# Designing a minibinder against a DUF4176 protein

The target is the DUF4176 domain-containing protein from Aggregatibacter kilianii.

Target sequence: MLPLGSVVRLKDSIENAKLLIIARLVVVERDGVEGYFEYAACPHAIGANEKVFFYFNEEDILHIYFKGYVDEIELELNQLHEDTIRKTKLPRLKIRK

Starting binder: HLPPGDRVKLPVKFPRRSGERALPQLSVELPDGALYPLALVEAPPVRTAAEAEAAARRLIDALGFDDVEVVEIEEDDDDITVTAYARLN

Predicted complex (target, then binder):
């Protein structure tokens, strides 16, 4: 998974030109189904000032502008996120068109 | 390191008020006391400790952890924090 602080652009998104990843593994309910998205991000230019975050998965990323900071702790947490996603009973949700 | 099968300490923080920028958050607590976020949860605020405990147990189970044991519930003006131990299969 991408580190926190990574900056990306999503497929088919003009309004979300650059997104700053601030979380990995987001649990939400959509259409009566509880599941997860792999990433949550805010607009890079604005930061986390909005109450609504953009949720998406690896498959939704068109381009990576910047990979976030990586150290030993980040590597361990990344492994924990990947292990949790592999074991979770929750379905992976997909973004809406 | 957090190998599979070991028990991990999982504080789950629930904001008491809607409209705050903070979401409910499940963290892992390392032996040195450092907290690292594992999951954000898009959910409404909880009102009571009982609601928070039920929500935390459900979340931890849904994420694939086993043997959930709640050991502490802490309340302040802003949050209810449910601390549990669980195993990741």
């Amino acid at each position: 998974m991408l580190p926190l602080g990574s900056v990306v652009r999503l497929k088919d998104s003009i309004e979300n030109a650059k997104l700053l990843i601030i979380a990995r593994l987001v649990v939400v309910e959509r259409d009566g189904v509880e599941g997860y998205f792999e990433y949550a991000a805010c607009p890079h230019a604005i930061g986390a000032n909005e109450k609504v975050f953009f949720y998406f998965n690896e498959e939704d990323i068109l381009h990576i502008y910047f990979k976030g900071y990586v150290d030993e702790i980040e590597l361990e947490l990344n492994q924990l996120h990947e292990d949790t996603i592999r074991k979770t009973k929750l379905p992976r949700l997909k973004i809406r068109k | 390191h957090l190998p599979p099968g070991d028990r991990v300490k999982l504080p789950v923080k629930f904001p008491r008020r809607s409209g705050e920028r903070a979401l409910p958050q499940l963290s892992v607590e390392l032996p040195d006391g450092a907290l690292y976020p594992l999951a954000l949860v898009e959910a409404p605020p909880v009102r009571t400790a009982a609601e928070a405990e039920a929500a935390a147990r459900r979340l931890i189970d849904a994420l694939g952890f086993d043997d959930v044991e709640v050991v502490e519930i802490e309340e302040d003006d802003d949050d209810i924090t449910v601390t549990a131990y669980a195993r990741l299969n």

All structures and binding effects described here come from computation, not measurement.

## 1. p.Leu23Val, p.Val41Gln and p.Leu63Thr

What happens when one hydrophobic binder residue shrinks and two others turn polar?

Prediction: The candidate ranks far worse than the start, which remains the working design. Originally, loop residue Leu23 grazes target Phe53 and Tyr55, loop residue Val41 rests on target Val27, and helical Leu63 meets target Thr84. Afterward, the binder cannot be placed reliably. Lost hydrophobic packing is plausible, but no single change can be blamed.

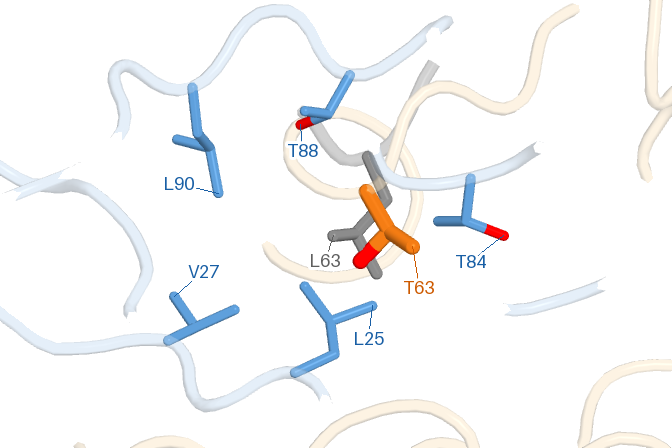
p.Leu63Thr overlaid on the earlier pose, with the old side chain gray, the new one orange, and target residues including Val27 and Thr84 blue. The close-ups each come from a single predicted structure, whose polar contacts are dashed; the discussion ignores those that don't recur across predictions.

## 2. p.Glu29Arg

Does reversing a charge on the binder's second strand matter?

Prediction: The ranking is about the same, and the change is not kept. Neither side chain contacts the target steadily. Neighboring binder Leu30 gains contact with target Leu77, without evident benefit.

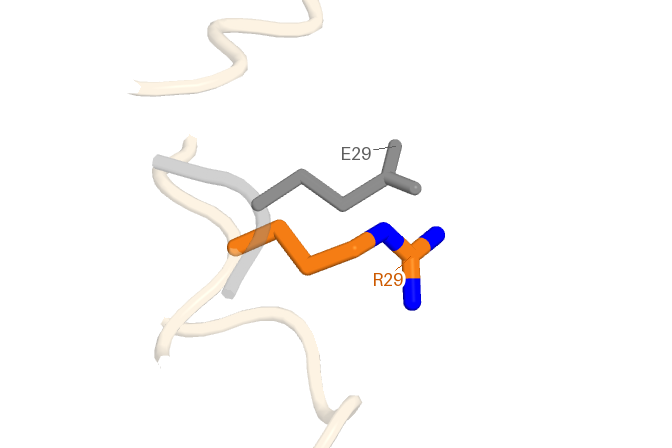
p.Glu29Arg, with no target residue near enough to draw.

## 3. p.Leu63Glu

Can this position in the binder's helix take a negative charge?

Prediction: The candidate is expected to be a far weaker binder and is dropped. Leucine lies against target Thr84, whereas glutamate leaves no dependable binding arrangement. A likely reason is the cost of stripping water from a charge where a nonpolar side chain used to fit.

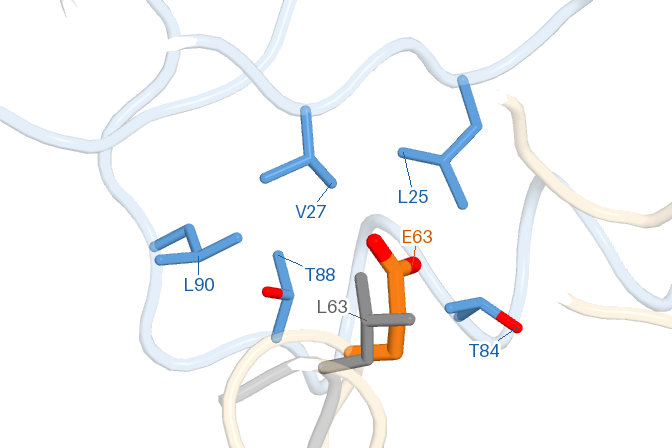
p.Leu63Glu overlaid on the earlier pose, near target Leu25, Val27 and Thr84.

## 4. p.Ala39Leu

What does a larger hydrophobic residue do on the binder's third strand?

Prediction: It comes out level, so alanine stays. Both residues touch target Leu25, and the added bulk finds no new partner. Binder Leu30 also settles against target Ile73 and Leu77.

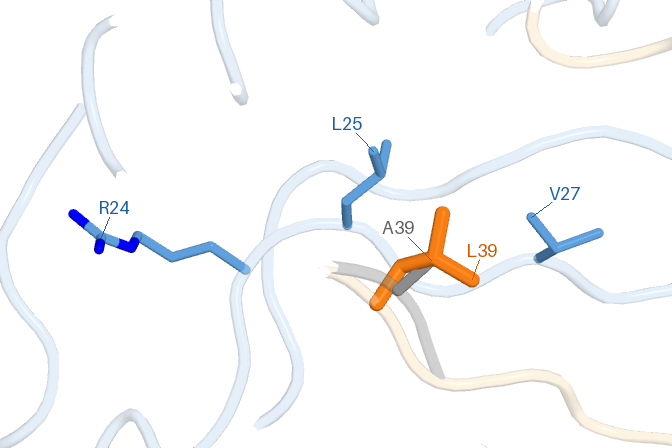
p.Ala39Leu beside target Arg24, Leu25 and Val27.

## 5. p.Tyr36Gln

How does glutamine compare with an aromatic ring on that same strand?

Prediction: The calculation disfavors it, and tyrosine is retained. Both reach Ile73 and Leu77 on the target's helix. With the partners unchanged, the difference may be packing quality, since a broad ring covers these nonpolar side chains better than a flexible, polar amide.

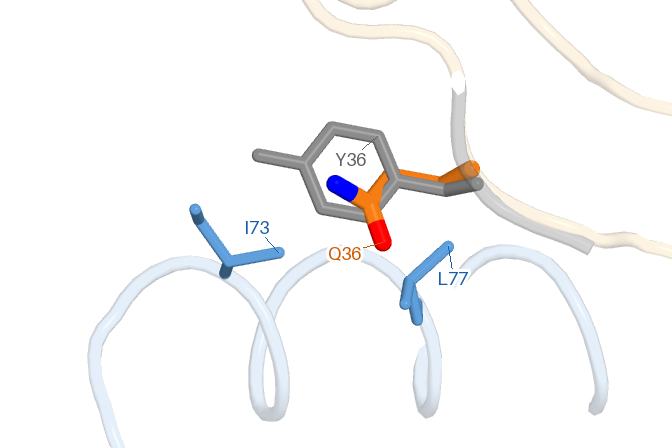
p.Tyr36Gln with target Ile73 and Leu77.

## 6. p.Val46Ala

What follows from trimming a valine in a binder loop?

Prediction: This candidate comes out ahead and becomes the working design. Position 46 has no lasting target contact before or after. Binder Leu30 gains packing against target Ile73 and Leu77, but it does so in candidate 4 without benefit, so the contacts do not explain the gain.

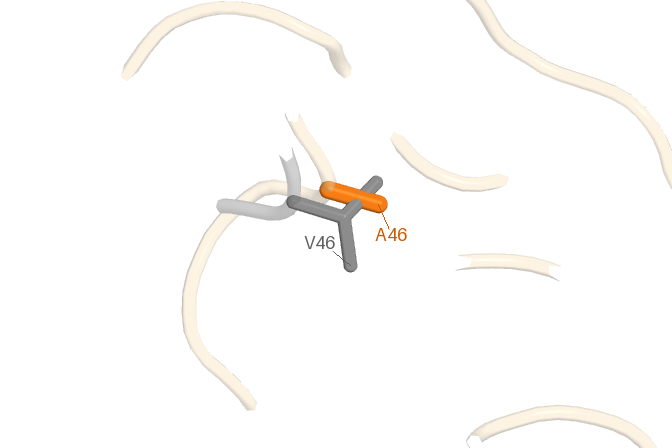
p.Val46Ala, with no target residue within drawing distance.

## 7. p.Tyr36Arg, p.Ala62Asn and p.Leu63Phe

Suppose the binder's third strand gains a charge while two helix residues grow: how does it fare?

Prediction: It falls far behind the working design and is discarded. Arg36 keeps tyrosine's partners, target Ile73 and Leu77, though binder Leu30 loses both. Asn62 retains alanine's contacts and adds a hydrogen bond to target Glu34. Phe63 reaches target Leu25 and Val27 as well as Thr84.

Extra contacts need not mean a better fit. Charge on a nonpolar patch or crowding around the helix could be responsible, but the effects cannot be separated.

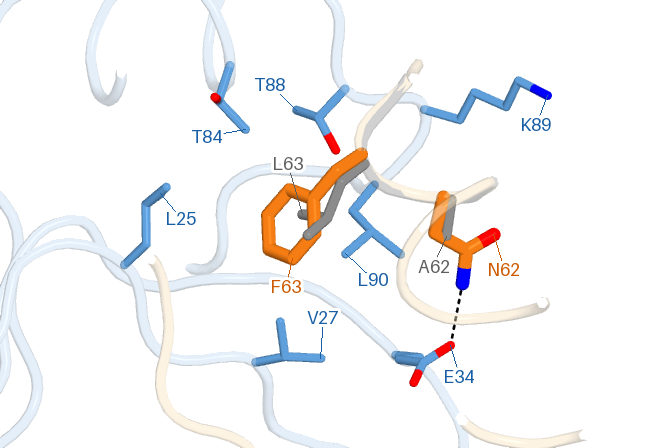
p.Leu63Phe and p.Ala62Asn amid target Leu25, Val27, Glu34, Thr84 and Leu90.

## 8. p.Phe65Leu

Is leucine interchangeable with phenylalanine in the loop after the binder's helix?

Prediction: Leucine ranks worse and is not adopted. The ring's faint contact with target Thr84 disappears, and binder Leu30 leaves target Ile73 and Leu77. New hydrogen bonds elsewhere, to target Glu76, Lys87 and Thr88, do not compensate. Perhaps the ring supports the binder's own shape.

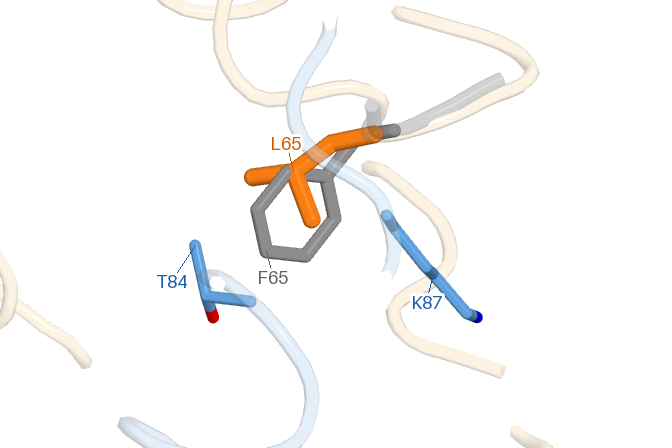
p.Phe65Leu near target Thr84 and Lys87.

## 9. p.Gly64Ser

What if the adjacent loop glycine acquires a small polar side chain?

Prediction: The calculation has no clear preference, so glycine remains. Glycine only skims target Lys87 and Thr88. Serine leans on that lysine and hydrogen-bonds to its backbone, a gain possibly offset by the loss of glycine's freedom in backbone angles.

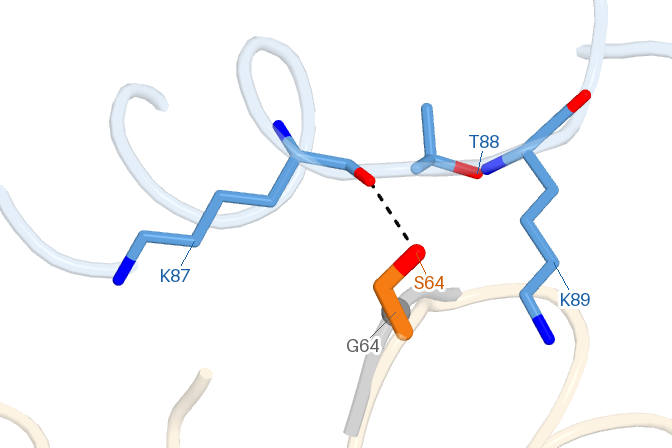
p.Gly64Ser beside target Lys87, Thr88 and Lys89.

## 10. p.Pro37Tyr

How does the binder's third strand respond to tyrosine in place of proline?

Prediction: A weaker binder is expected, and proline stays. Proline lightly touches target Leu77 and His81, while tyrosine brushes only the histidine. Binder Leu30 also loses target Ile73. The ring appears to add no useful packing, and proline may help set the local backbone shape.

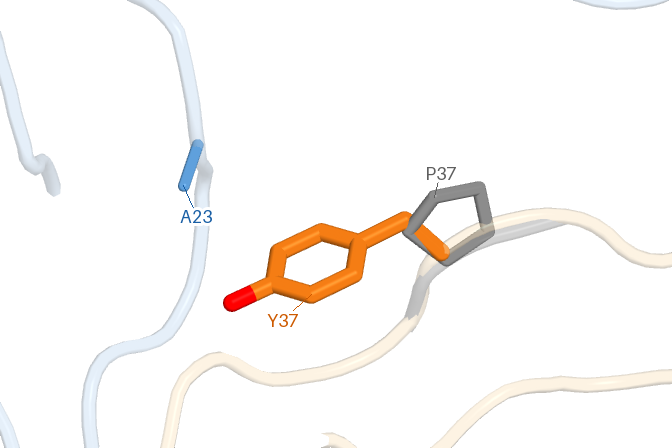
p.Pro37Tyr with target Ala23.

## 11. p.His1Asn

Does the identity of the binder's first residue count?

Prediction: The candidate roughly ties with the working design and is set aside. A backbone hydrogen bond to target Glu76 gives way to packing against target Gln79, apparently an even trade at the chain's end.

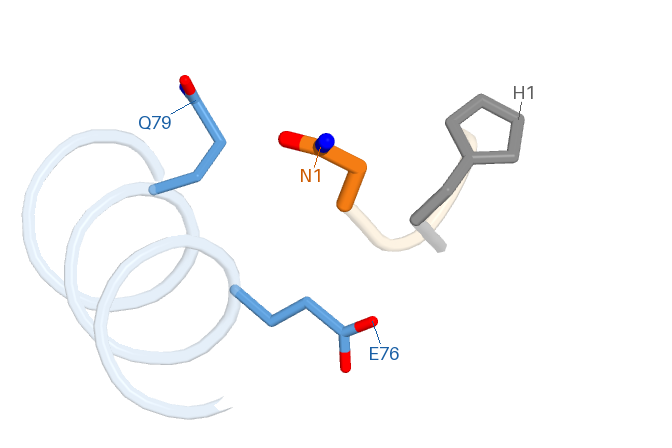
p.His1Asn near target Glu76 and Gln79.

## 12. p.Pro31Ser

And what about replacing a proline in a binder loop with serine?

Prediction: This change is favored by the calculation and joins the working design. Proline scarcely reaches Glu76 on the target's helix, whereas serine hydrogen-bonds to it. A hydroxyl suits a carboxylate, which plausibly explains the gain. Elsewhere, binder Leu88 picks up target Thr84, and binder Leu30 loses target Ile73.

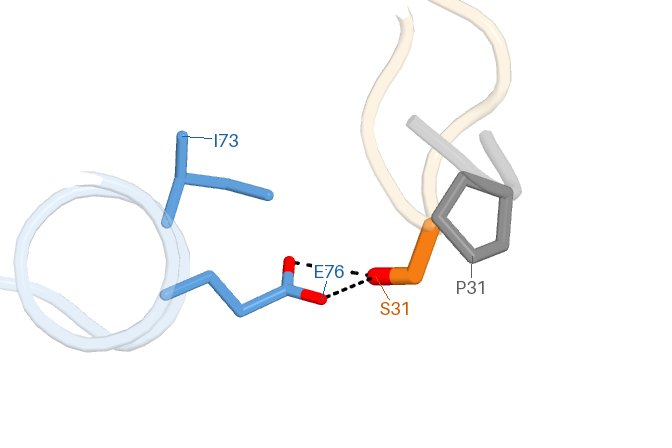
p.Pro31Ser beside target Ile73 and Glu76.

## 13. p.Ala62Leu

What does extra nonpolar bulk do near the end of the binder's helix?

Prediction: The ranking hardly moves, and the working design is unchanged. Like alanine, leucine touches target Leu90 and uses its backbone to hydrogen-bond with target Thr88 and Lys89, bonds that require no particular side chain. Binder Glu20 loses its bond to target Lys51, and binder Leu59 parts from target Val27.

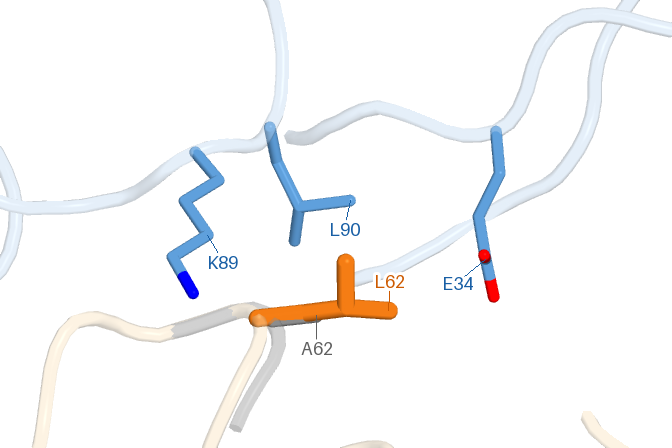
p.Ala62Leu with target Glu34, Lys89 and Leu90.

## 14. p.Leu38Arg

Can arginine's long side chain stand in for leucine on the binder's third strand?

Prediction: The candidate is heavily disfavored and goes no further. Leucine nestles against target Leu80 and His81, with a backbone hydrogen bond to the latter. Arginine yields no trustworthy placement, suggesting that this part of the target's helix accommodates a bulky charge poorly.

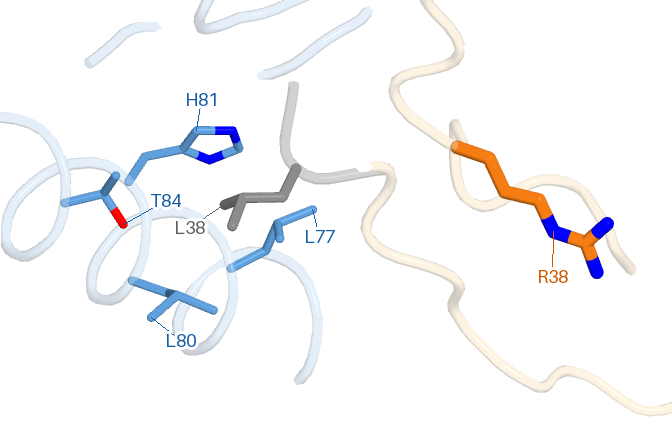
p.Leu38Arg overlaid on the earlier pose, near target Leu77, Leu80, His81 and Thr84.

## 15. p.Gln25Thr, p.Ser31Pro and p.Ala46Val

What if threonine enters the binder's second strand while two loop positions revert to their starting residues?

Prediction: The combination comes out behind, so Ser31 and Ala46 stay. Positions 25 and 46 have no steady target partners either way. Proline gives up the hydrogen bond to target Glu76, binder Asp32 loses target Ile73, and binder Leu88 loses target Asp83 and Thr84. Undoing two favored changes probably accounts for the decline, though their shares are unknown.

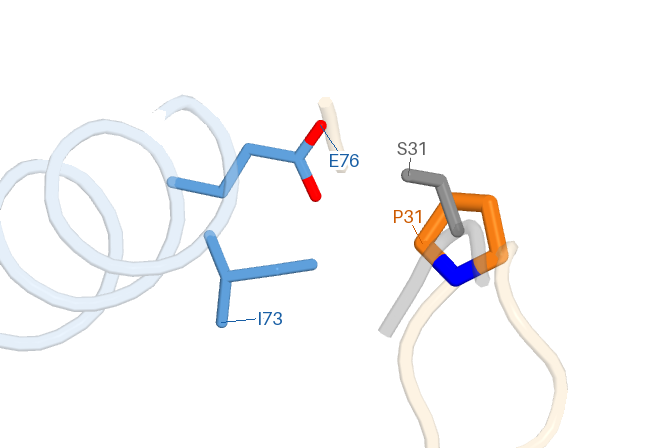
p.Ser31Pro near target Ile73 and Glu76.

## 16. p.Pro3Arg, p.Lys13Arg and p.Ala62Leu

How does Leu62 fare alongside arginines in the binder's opening loop and first strand?

Prediction: The candidate is expected to be a stronger binder, and all three changes enter the working design. Positions 3 and 13 make no persistent target contact before or after, and Leu62 keeps alanine's partners. Binder Leu59 loses target Val27, and binder Leu88 loses target Asp83 and Thr84.

These contacts leave the gain unexplained. Leu62 alone is neutral in candidate 13, which points to one or both arginines, or to the combination.

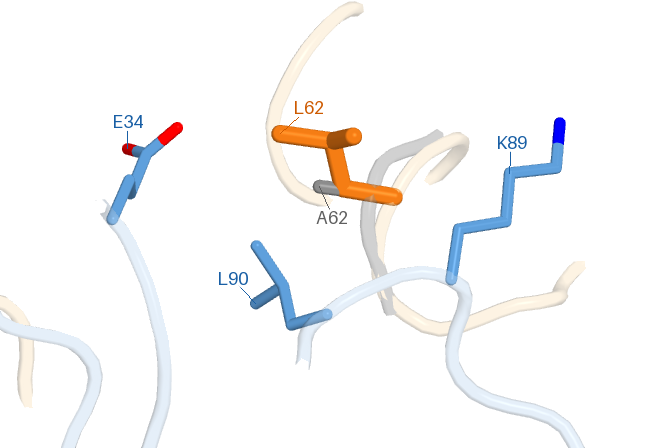
p.Ala62Leu beside target Glu34, Lys89 and Leu90.

## 17. p.Gln25Thr

What does this second-strand threonine do by itself?

Prediction: It ranks about equally and is left out. Neither residue engages the target steadily. Backbone hydrogen bonds appear from binder Gly19 to target Lys51 and from binder Asn89 to target Lys87, to little effect. The tie supports attributing candidate 15's decline to the reversions.

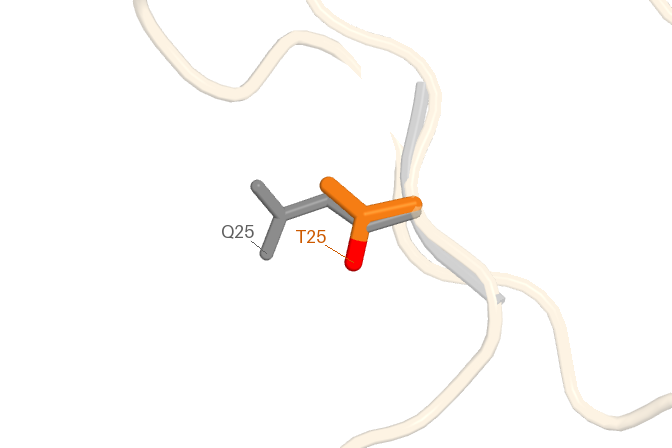
p.Gln25Thr, with no target residue close enough to show.

## 18. p.Leu38Trp, p.Leu40Phe and p.Glu42Trp

What comes of placing aromatic rings along and just beyond the binder's third strand?

Prediction: The candidate ranks far worse, and the working design stands. Trp38 keeps leucine's contacts and adds target Leu25 and Thr84. Phe40 preserves packing against target Ala23 and backbone bonds with target Leu25 and Val27.

Trp42 still meets target Val27 and Val28 but forfeits glutamate's salt bridge to target Arg30, along with its packing and hydrogen bond to target Tyr55. Those losses may matter, as may crowding, but no change is tested alone.

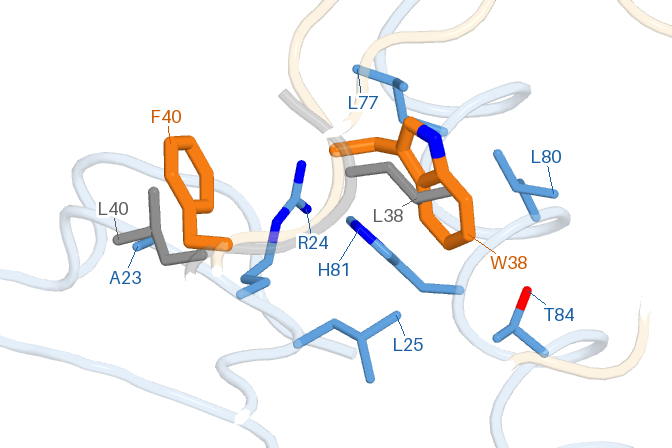
p.Leu38Trp and p.Leu40Phe with target Ala23, Leu25, Leu80, His81 and Thr84.

## 19. p.Lys9Tyr

Does trading a charge for a ring on the binder's first strand make a difference?

Prediction: The result is essentially a draw, and lysine is kept. Neither residue holds a target contact, which fits the lack of effect.

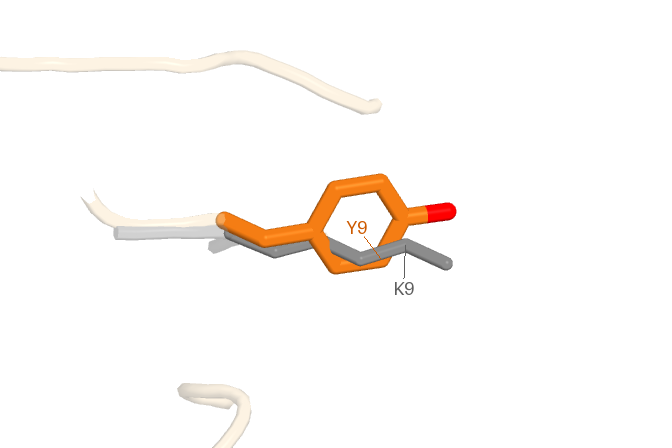
p.Lys9Tyr, with no target residue near enough to include.

## What the predictions favor

Candidate 16 is the best overall, ranking far better than the start, with a confidently predicted interface. It carries p.Pro3Arg, p.Lys13Arg, p.Pro31Ser, p.Val46Ala and p.Ala62Leu.

Final binder: HLRPGDRVKLPVRFPRRSGERALPQLSVELSDGALYPLALVEAPPARTAAEAEAAARRLIDLLGFDDVEVVEIEEDDDDITVTAYARLN

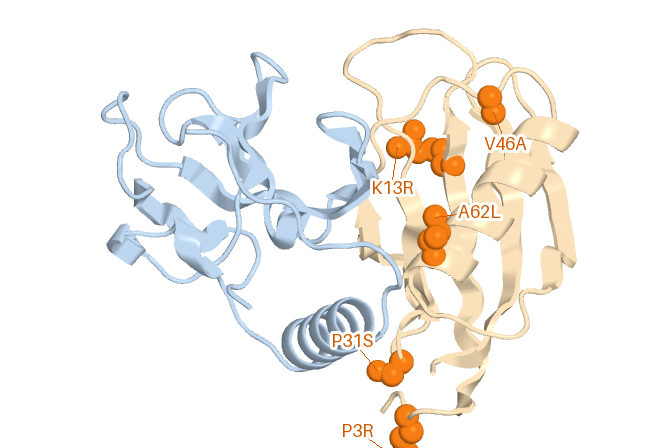
The final complex, with the target pale blue, the binder pale orange, and side chains that differ from the start as orange spheres.

Against the target's helix, the predictions favor nonpolar packing: binder Tyr36 over target Ile73 and Leu77, Leu38 against target Leu80 and His81, and Leu63 at target Thr84. They also favor a small hydrogen-bond donor, binder Ser31, beside target Glu76.

Along the target's strand region, the modelled interface pairs the backbone of binder Leu40 and Glu42 with that of target Leu25 and Val27. Complementary charges link binder Glu42, Arg58 and Asp61 to target Arg30, Glu34 and Lys89, respectively, although none of these pairs is tested in isolation.

The calculation favors keeping binder Pro37 and Phe65, and prefers Ala46 for reasons the contacts do not reveal. It argues against arginine at binder position 38, glutamate at 63, glutamine at 36, and enlarging several interface residues at once, even when that adds contacts.